Target, a DUF2250 domain-containing protein from Nanoarchaeota: MKDEEIKLLAKLLSTDPDYLKIMEHLKIANVDYIKNINKYTKIDIDKIQKIILELLDLKIVEEVHLKTVKRTTARLKKQFQVRMHHTYYRLTNLGKLVYRYLRDSK

Starting binder, a nanobody (VHH): EVQLVESGGGLVQPGGSLTLSCAASGFTFSNSIMAWYRQAPGKKRELVAYITDGGNADYMKSVKGRFTISRDNAKNSVYLQMNSLRAEDTAVYYCAARDNRTLRRYWGQGTLVTVSS

This is the structural model for those sequences.
């Protein structure tokens, strides 16, 4: 993607400061899930969900499928998966570039 | 039901002009950011221009000075005036909306612009 396309996309996202807050958190945390993003950014969970969906569609963010430890017993497997049952997100390479323009233009 | 319906695409010679239109319904148009994206064959979709609910616009560098995005909130419509068209402007052009309240994003079906001798 050309630099000017990345800059234009960053300008579009800058129209709401919560995009930068979420992307900055993901840059610092490397990978995180929505409830933890809420904890650190103080943005409502519903709004984070909608912003993450938009960023996924724009290829700025991607899902990270962390491997769960699978056991032979169904009970242990369920307990471990419940404790690890979060969808994790991180910035893509495009997302890191967009974040740098957002950060630098504030 | 949200609908974005583009029109105005077609075949045009280099140096020519076209106006693209996008009629919107099913969401609060006046609270939305409107944008035009384009996708040439074999290429990624790229943001061409956007216009905020307050009327502030910006453009990709290669079209700045040639393209003008505008909106008419009374008609729930966004426009892209394309002047001094070049072969590299050939693409399917998509209207897009982002509702500032819900942050949902909507896409039109696209309209083909072909710039060829």
């Amino acid at each position: 993607m050309k630099d000017e396309e990345i800059k234009l996309l960053a300008k579009l996202l800058s129209t709401d400061p919560d995009y930068l807050k979420i992307m900055e958190h993901l840059k610092i945390a490397n990978v995180d899930y929505i409830k933890n993003i809420n904890k650190y950014t103080k943005i409502d969970i519903d709004k984070i969900q909608k912003i993450i969906l938009e960023l996924l569609d724009l290829k700025i963010v991607e899902e990270v499928h962390l491997k769960t430890v699978k056991r032979t017993t169904a009970r242990l497997k369920k307990q471990f998966q419940v404790r690890m049952h979060h969808t994790y997100y991180r910035l893509t390479n495009l997302g890191k570039l967009v974040y740098r323009y957002l950060r630098d233009s504030k | 039901e949200v609908q974005l319906v583009e029109s105005g695409g077609g075949l045009v010679q280099p140096g020519g002009s076209l106006t693209l239109s996008c009629a919107a319904s099913g969401f609060t148009f006046s609270n939305s950011i409107m944008a035009w994206y384009r996708q040439a064959p074999g290429k990624k979709r790229e943001l061409v221009a956007y216009i905020t609910d307050g009327g502030n616009a910006d453009y990709m560098k290669s079209v700045k000075g040639r393209f003008t995005i505008s909106r008419d909130n009374a008609k729930n419509s966004v426009y892209l005036q394309m002047n001094s068209l070049r072969a590299e402007d050939t693409a399917v052009y998509y209207c897009a909306a982002r509702d500032n309240r819900t942050l949902r994003r909507y896409w039109g079906q696209g309209t083909l612009v072909t710039v060829s001798s």

The site was a mostly helical surface of the target, with hydrophobic Leu8, Leu9, Leu12 and Leu58, polar Thr15 and Tyr19, basic Lys11, Lys47 and Lys50, and acidic Glu4, Glu54 and Asp57. Numbering is sequential along each chain and follows no antibody scheme. All structures and outcomes here were predicted computationally, and none was measured. Each step made one substitution in the working design, the best binder up to that point.

Arg98Asn replaced a CDR3 arginine that hydrogen-bonded to target Thr15 and Tyr19 and lay against the tyrosine. In the model, it rendered the binder less sticky toward the target. No reliable pose emerged, perhaps because asparagine was too short to reach those partners.

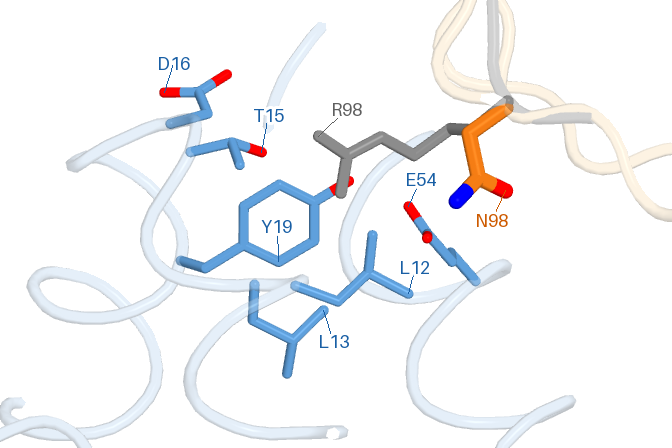
Arg98Asn near target Thr15, Tyr19 and Glu54, with the old side chain gray, the new one orange and target residues blue. The close-ups each come from a single predicted structure, whose polar contacts are dashed; a bond that most other predictions lack is treated as absent in the text.

Thr102Asp changed a CDR3 residue that only grazed target Lys50. Adding it was expected to leave binding about the same. The aspartate found no lasting contact, which suggested that its charge went unused.

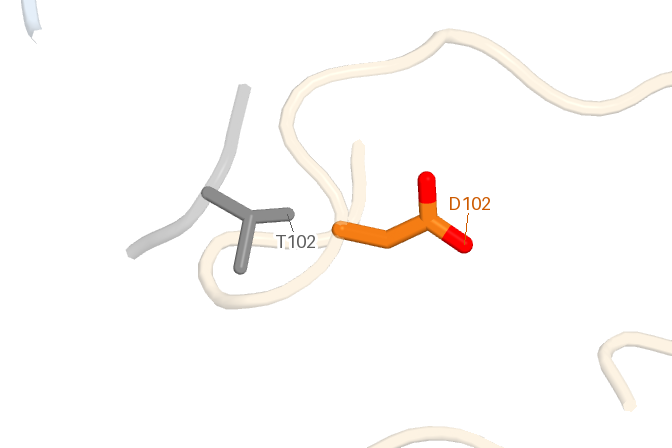
Thr102Asp, with no target residue close enough to draw.

Arg98His put a ring in place of the arginine bonded to target Thr15 and Tyr19. In this binder, it reduced predicted binding. The complex could not be placed with confidence; histidine, shorter and mostly neutral, probably could not stand in for arginine.

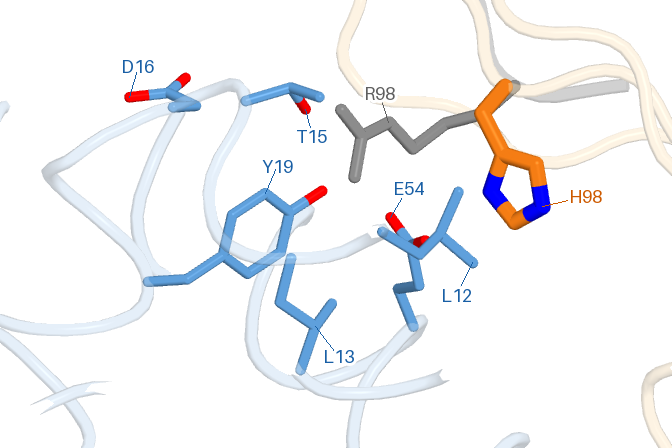
Arg98His near target Thr15, Tyr19 and Glu54.

Arg101Gly removed a CDR3 side chain with no stable target contact. Once it was introduced, the modelled binder became neither tighter nor weaker. Glycine made no stable contact either, so the side chain seemed dispensable, though the working design kept Arg101.

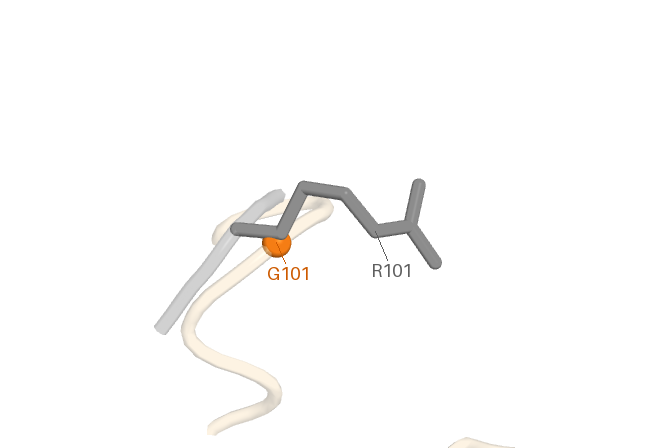
Arg101Gly, with no target residue within drawing range.

Arg98Phe offered an aromatic ring where arginine had rested on target Tyr19. What it did to computed binding, relative to the working design, was reduce it. The pose was uncertain, plausibly because phenylalanine could not supply arginine's hydrogen bonds.

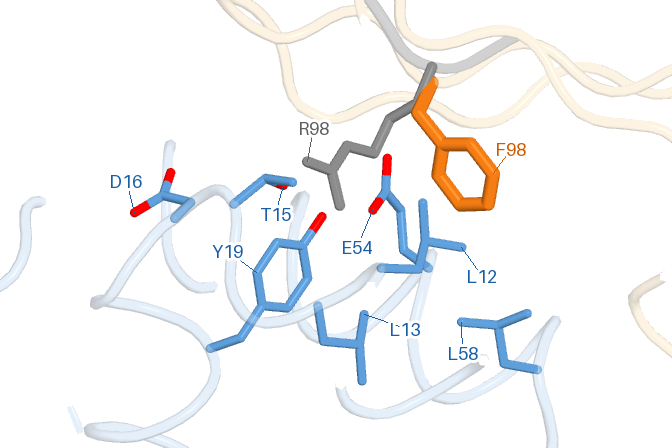
Arg98Phe near target Leu12, Tyr19 and Leu58.

The Arg98Glu variant reversed the charge facing target Thr15 and Tyr19. It was predicted to be the weaker binder. It had no convincing pose, and repulsion from nearby target Glu54 may have compounded the loss of arginine's hydrogen-bond donors.

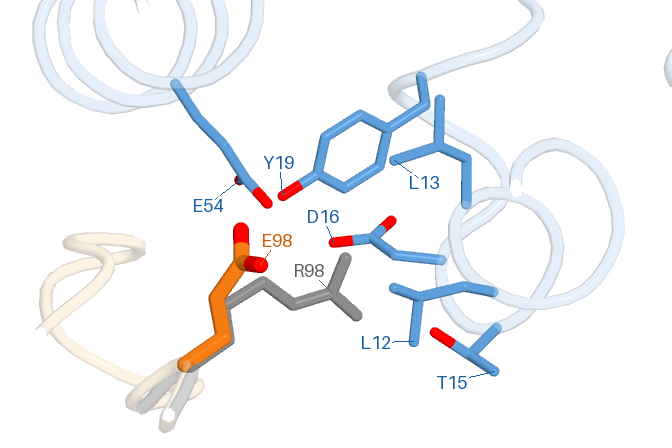
Arg98Glu near target Asp16, Tyr19 and Glu54.

Tyr50Gln replaced a CDR2 ring lying across target Leu8, Lys11 and Leu12. It left the modelled binder less sticky. No dependable pose was found, and a flexible polar amide was probably a poor cover for the leucines.

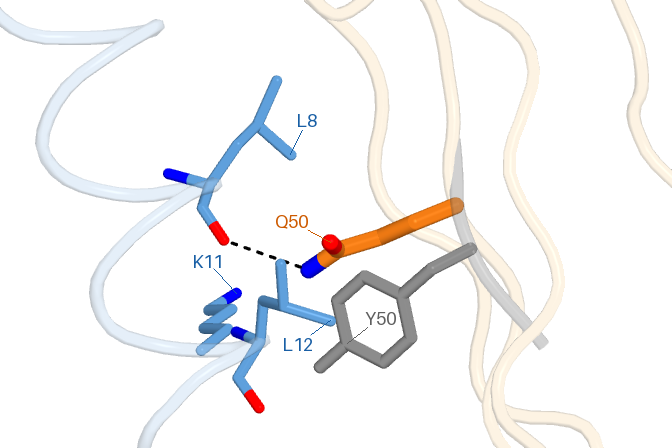
Tyr50Gln near target Leu8, Lys11 and Leu12.

Tyr59Leu altered a CDR2 residue that just brushed target Leu8. Adding it was expected to make binding tighter, and it joined the working design. Leucine touched Leu8 just as lightly, but binder Met60 now leaned on target Glu4, and binder Ser62 hydrogen-bonded to that glutamate, partly through backbone. The benefit was probably indirect, from a settling of the neighbouring framework.

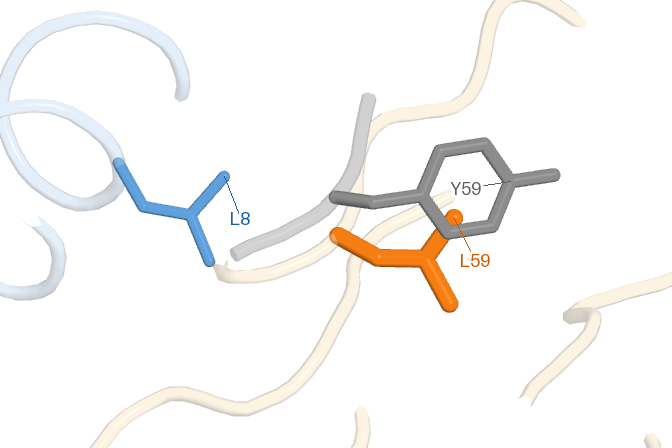
Tyr59Leu beside target Leu8.

Leu103Tyr enlarged a CDR3 residue that by then rested against target Lys47 and Lys50. It boosted predicted binding and was carried forward. Tyrosine kept the same partners, so the contacts alone did not explain the gain, though a flat ring may have covered the lysines' hydrocarbon stems better.

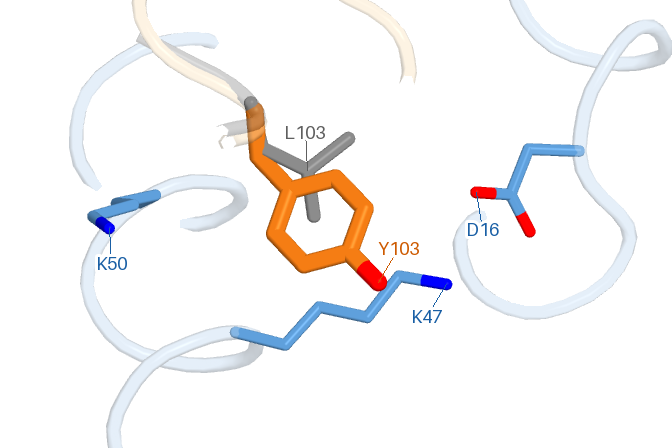
Leu103Tyr near target Asp16, Lys47 and Lys50.

Tyr50Asp put a short acid in place of the ring over target Leu8, Lys11 and Leu12. Once it was introduced, the modelled binder became much weaker. Its position on the target was unresolved. Stripping the leucines of their cover and setting a charge beside them probably outweighed any attraction to Lys11.

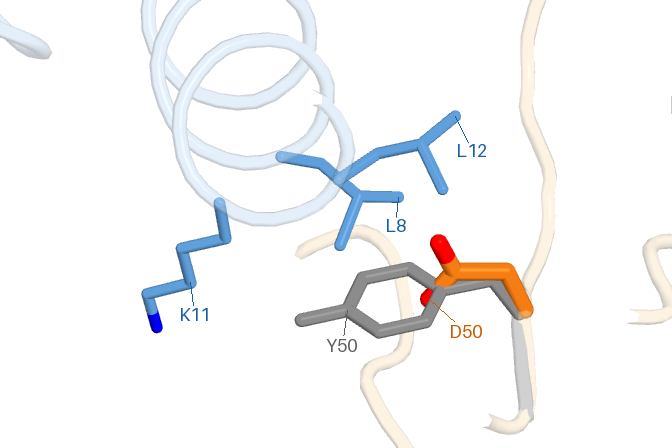
Tyr50Asp near target Leu8, Lys11 and Leu12.

Tyr103Gly removed the ring lying against target Lys47 and Lys50. Its effect on computed binding was to reduce it. Glycine only skimmed target Asp16 and Lys47, and binder Met60, Lys61 and Ser62 lost contacts with target Glu4. Binder Arg98 gained a salt bridge to target Asp16, apparently too little to offset these losses.

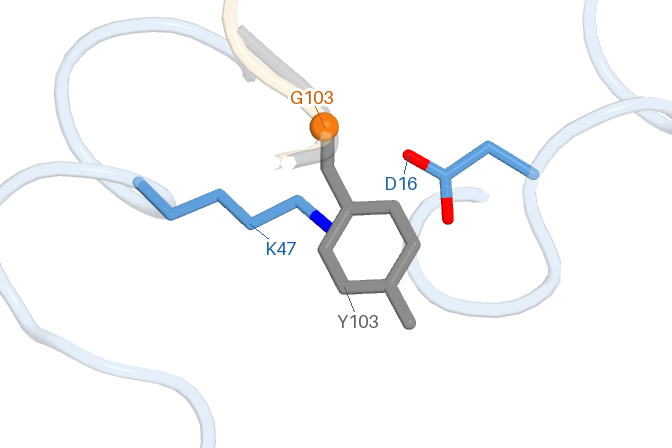
Tyr103Gly near target Asp16 and Lys47.

The Arg98Met variant was built from the working design, whose arginine now formed a salt bridge with target Glu54 besides bonding to Thr15 and Tyr19. It was predicted to be by far the weaker binder. No trustworthy pose remained, suggesting that length without charge or hydrogen-bond donors was insufficient.

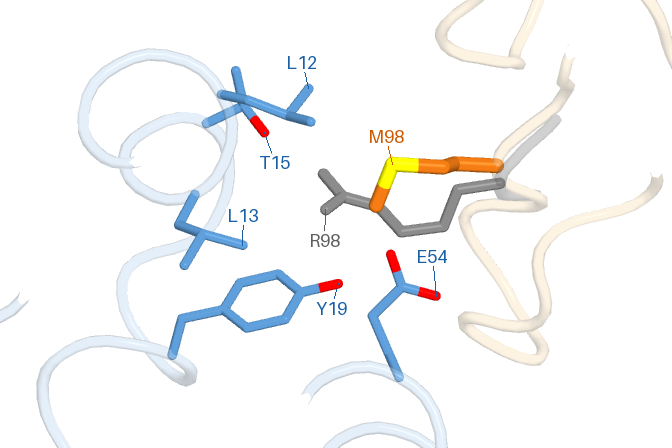
Arg98Met near target Thr15, Tyr19 and Glu54.

Arg98Lys kept a positive charge where arginine engaged target Thr15, Tyr19 and Glu54. It rendered the binder less sticky in the model. Lysine retained only the hydrogen bond to Tyr19. Its single amine probably could not serve several partners as arginine's broad guanidinium group did.

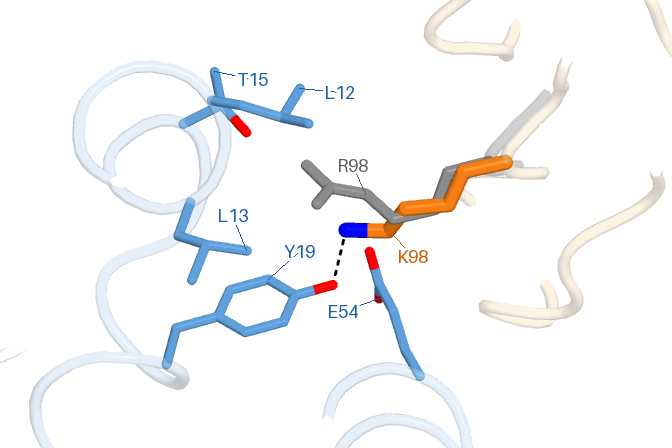
Arg98Lys near target Thr15, Tyr19 and Glu54.

Thr102Gln lengthened the polar residue grazing target Lys50. Adding it was expected to make binding weaker. Glutamine touched Lys50 just as faintly, so the contacts gave no explanation.

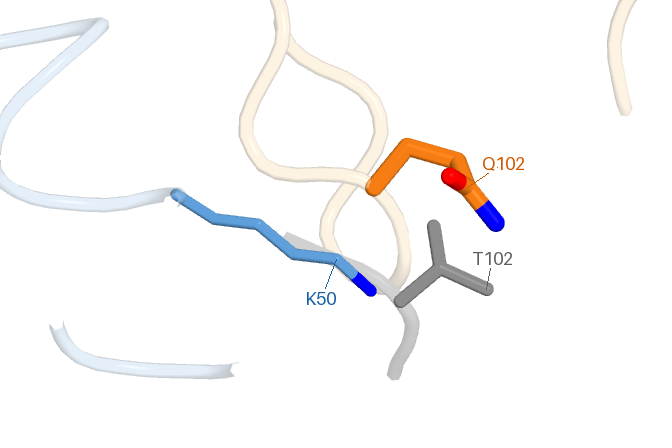
Thr102Gln beside target Lys50.

Thr102Trp brought a bulky ring to the same glancing contact with target Lys50. It reduced predicted binding. Tryptophan gained no further hold, while binder Met60, Lys61 and Ser62 lost contacts with target Glu4. The bulk may have shifted how the whole binder sat.

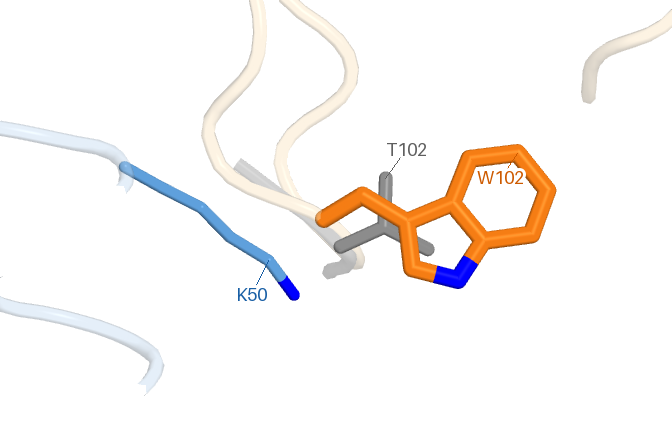
Thr102Trp beside target Lys50.

Arg105Tyr replaced a CDR3 arginine that lay against target Glu54 and Asp57 and formed salt bridges with both. With it in place, the modelled binder was about as tight as before, and the working design kept Arg105. Tyrosine rested on Glu54, and binder Trp107 gained contact with target Leu58. New packing may have balanced the lost salt bridges.

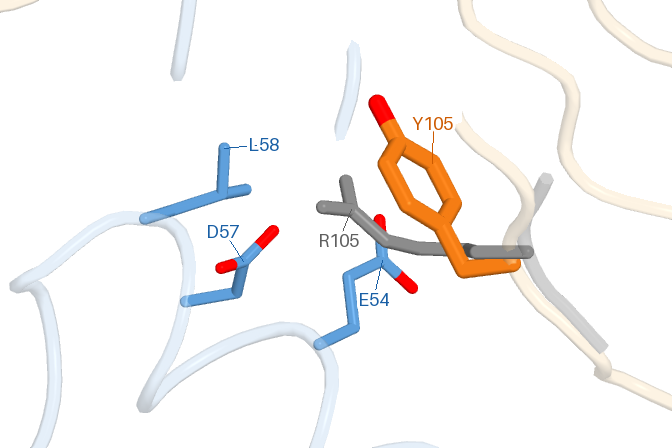
Arg105Tyr near target Glu54, Asp57 and Leu58.

Thr102Tyr placed a phenol ring where threonine brushed target Lys50. Relative to the working design, it lowered computed binding. Tyrosine hardly reached Lys50, and binder Met60 lost its contact with target Glu4. As with tryptophan, extra size may have disturbed the fit without adding a partner.

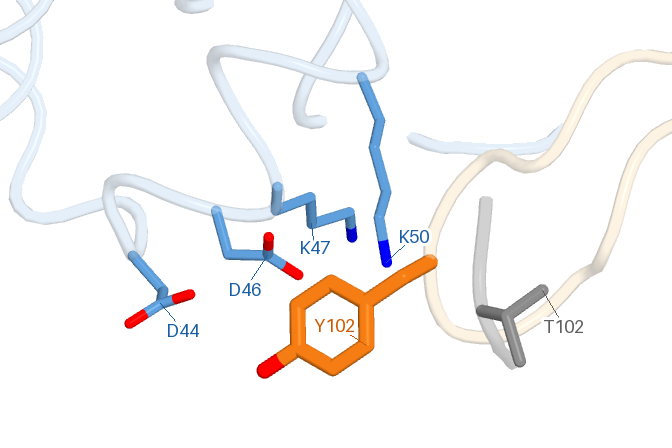
Thr102Tyr near target Asp44, Asp46, Lys47 and Lys50.

The Arg105Trp variant exchanged the arginine paired with target Glu54 and Asp57 for an indole. It was predicted to be the stronger binder by a wide margin and became the working design. Tryptophan lay against target Leu12, Glu54, Asp57 and Leu58, with a hydrogen bond to Glu54 and a backbone hydrogen bond to Asp57. It probably succeeded by reaching leucines that neither arginine nor tyrosine had covered, while still donating a hydrogen bond.

The surroundings also shifted. Binder Arg98 settled against target Glu54 and binder Tyr103 against target Ile51, and binder Arg101 gained a backbone hydrogen bond to target Lys50. Binder Ile33, Tyr37 and Leu47 lost their respective contacts with target Thr15, Leu58 and Leu12.

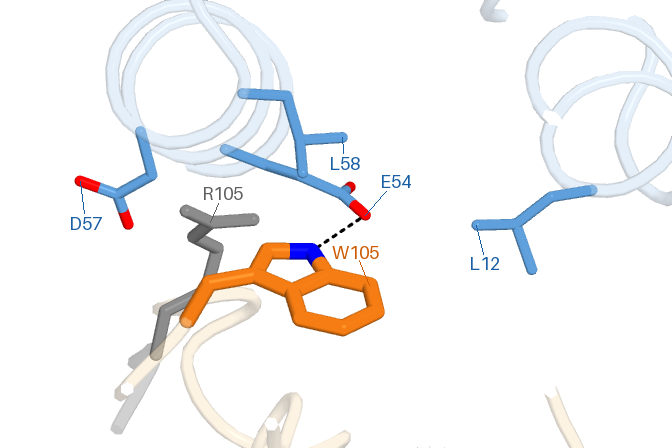
Arg105Trp near target Leu12, Glu54, Asp57 and Leu58.

The best design overall was Tyr59Leu + Leu103Tyr + Arg105Trp. Its interface was modelled with confidence, and it was predicted to bind far better than the starting nanobody.

Final sequence: EVQLVESGGGLVQPGGSLTLSCAASGFTFSNSIMAWYRQAPGKKRELVAYITDGGNADLMKSVKGRFTISRDNAKNSVYLQMNSLRAEDTAVYYCAARDNRTYRWYWGQGTLVTVSS

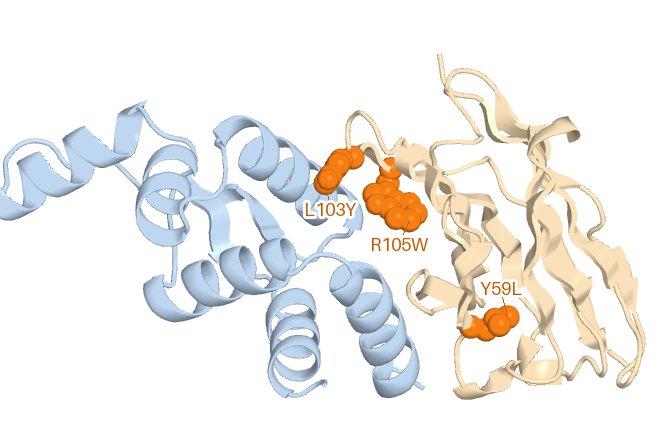
The final complex, with the target pale blue, the binder pale orange and Tyr59Leu + Leu103Tyr + Arg105Trp as orange spheres.

The predictions favored a binder that laid aromatic rings over the target's leucines and lysine stems. Binder Tyr50 covered target Leu8 and Leu12, binder Tyr103 lay along target Lys50 and Ile51, and binder Trp105 linked target Leu12 and Leu58 with the acids Glu54 and Asp57. At binder position 98, arginine, bonded to target Tyr19 and Glu54, outperformed every replacement tried, including lysine. Leucine was preferred to tyrosine at binder position 59, apparently helping residues 60 to 62 meet target Glu4.

On the binder, the predictions argued against replacing Arg98, putting a smaller polar or acidic residue at 50, or removing the side chain at 103. They also disfavored enlarging Thr102, where only the similarly sized aspartate was tolerated, in an earlier working design.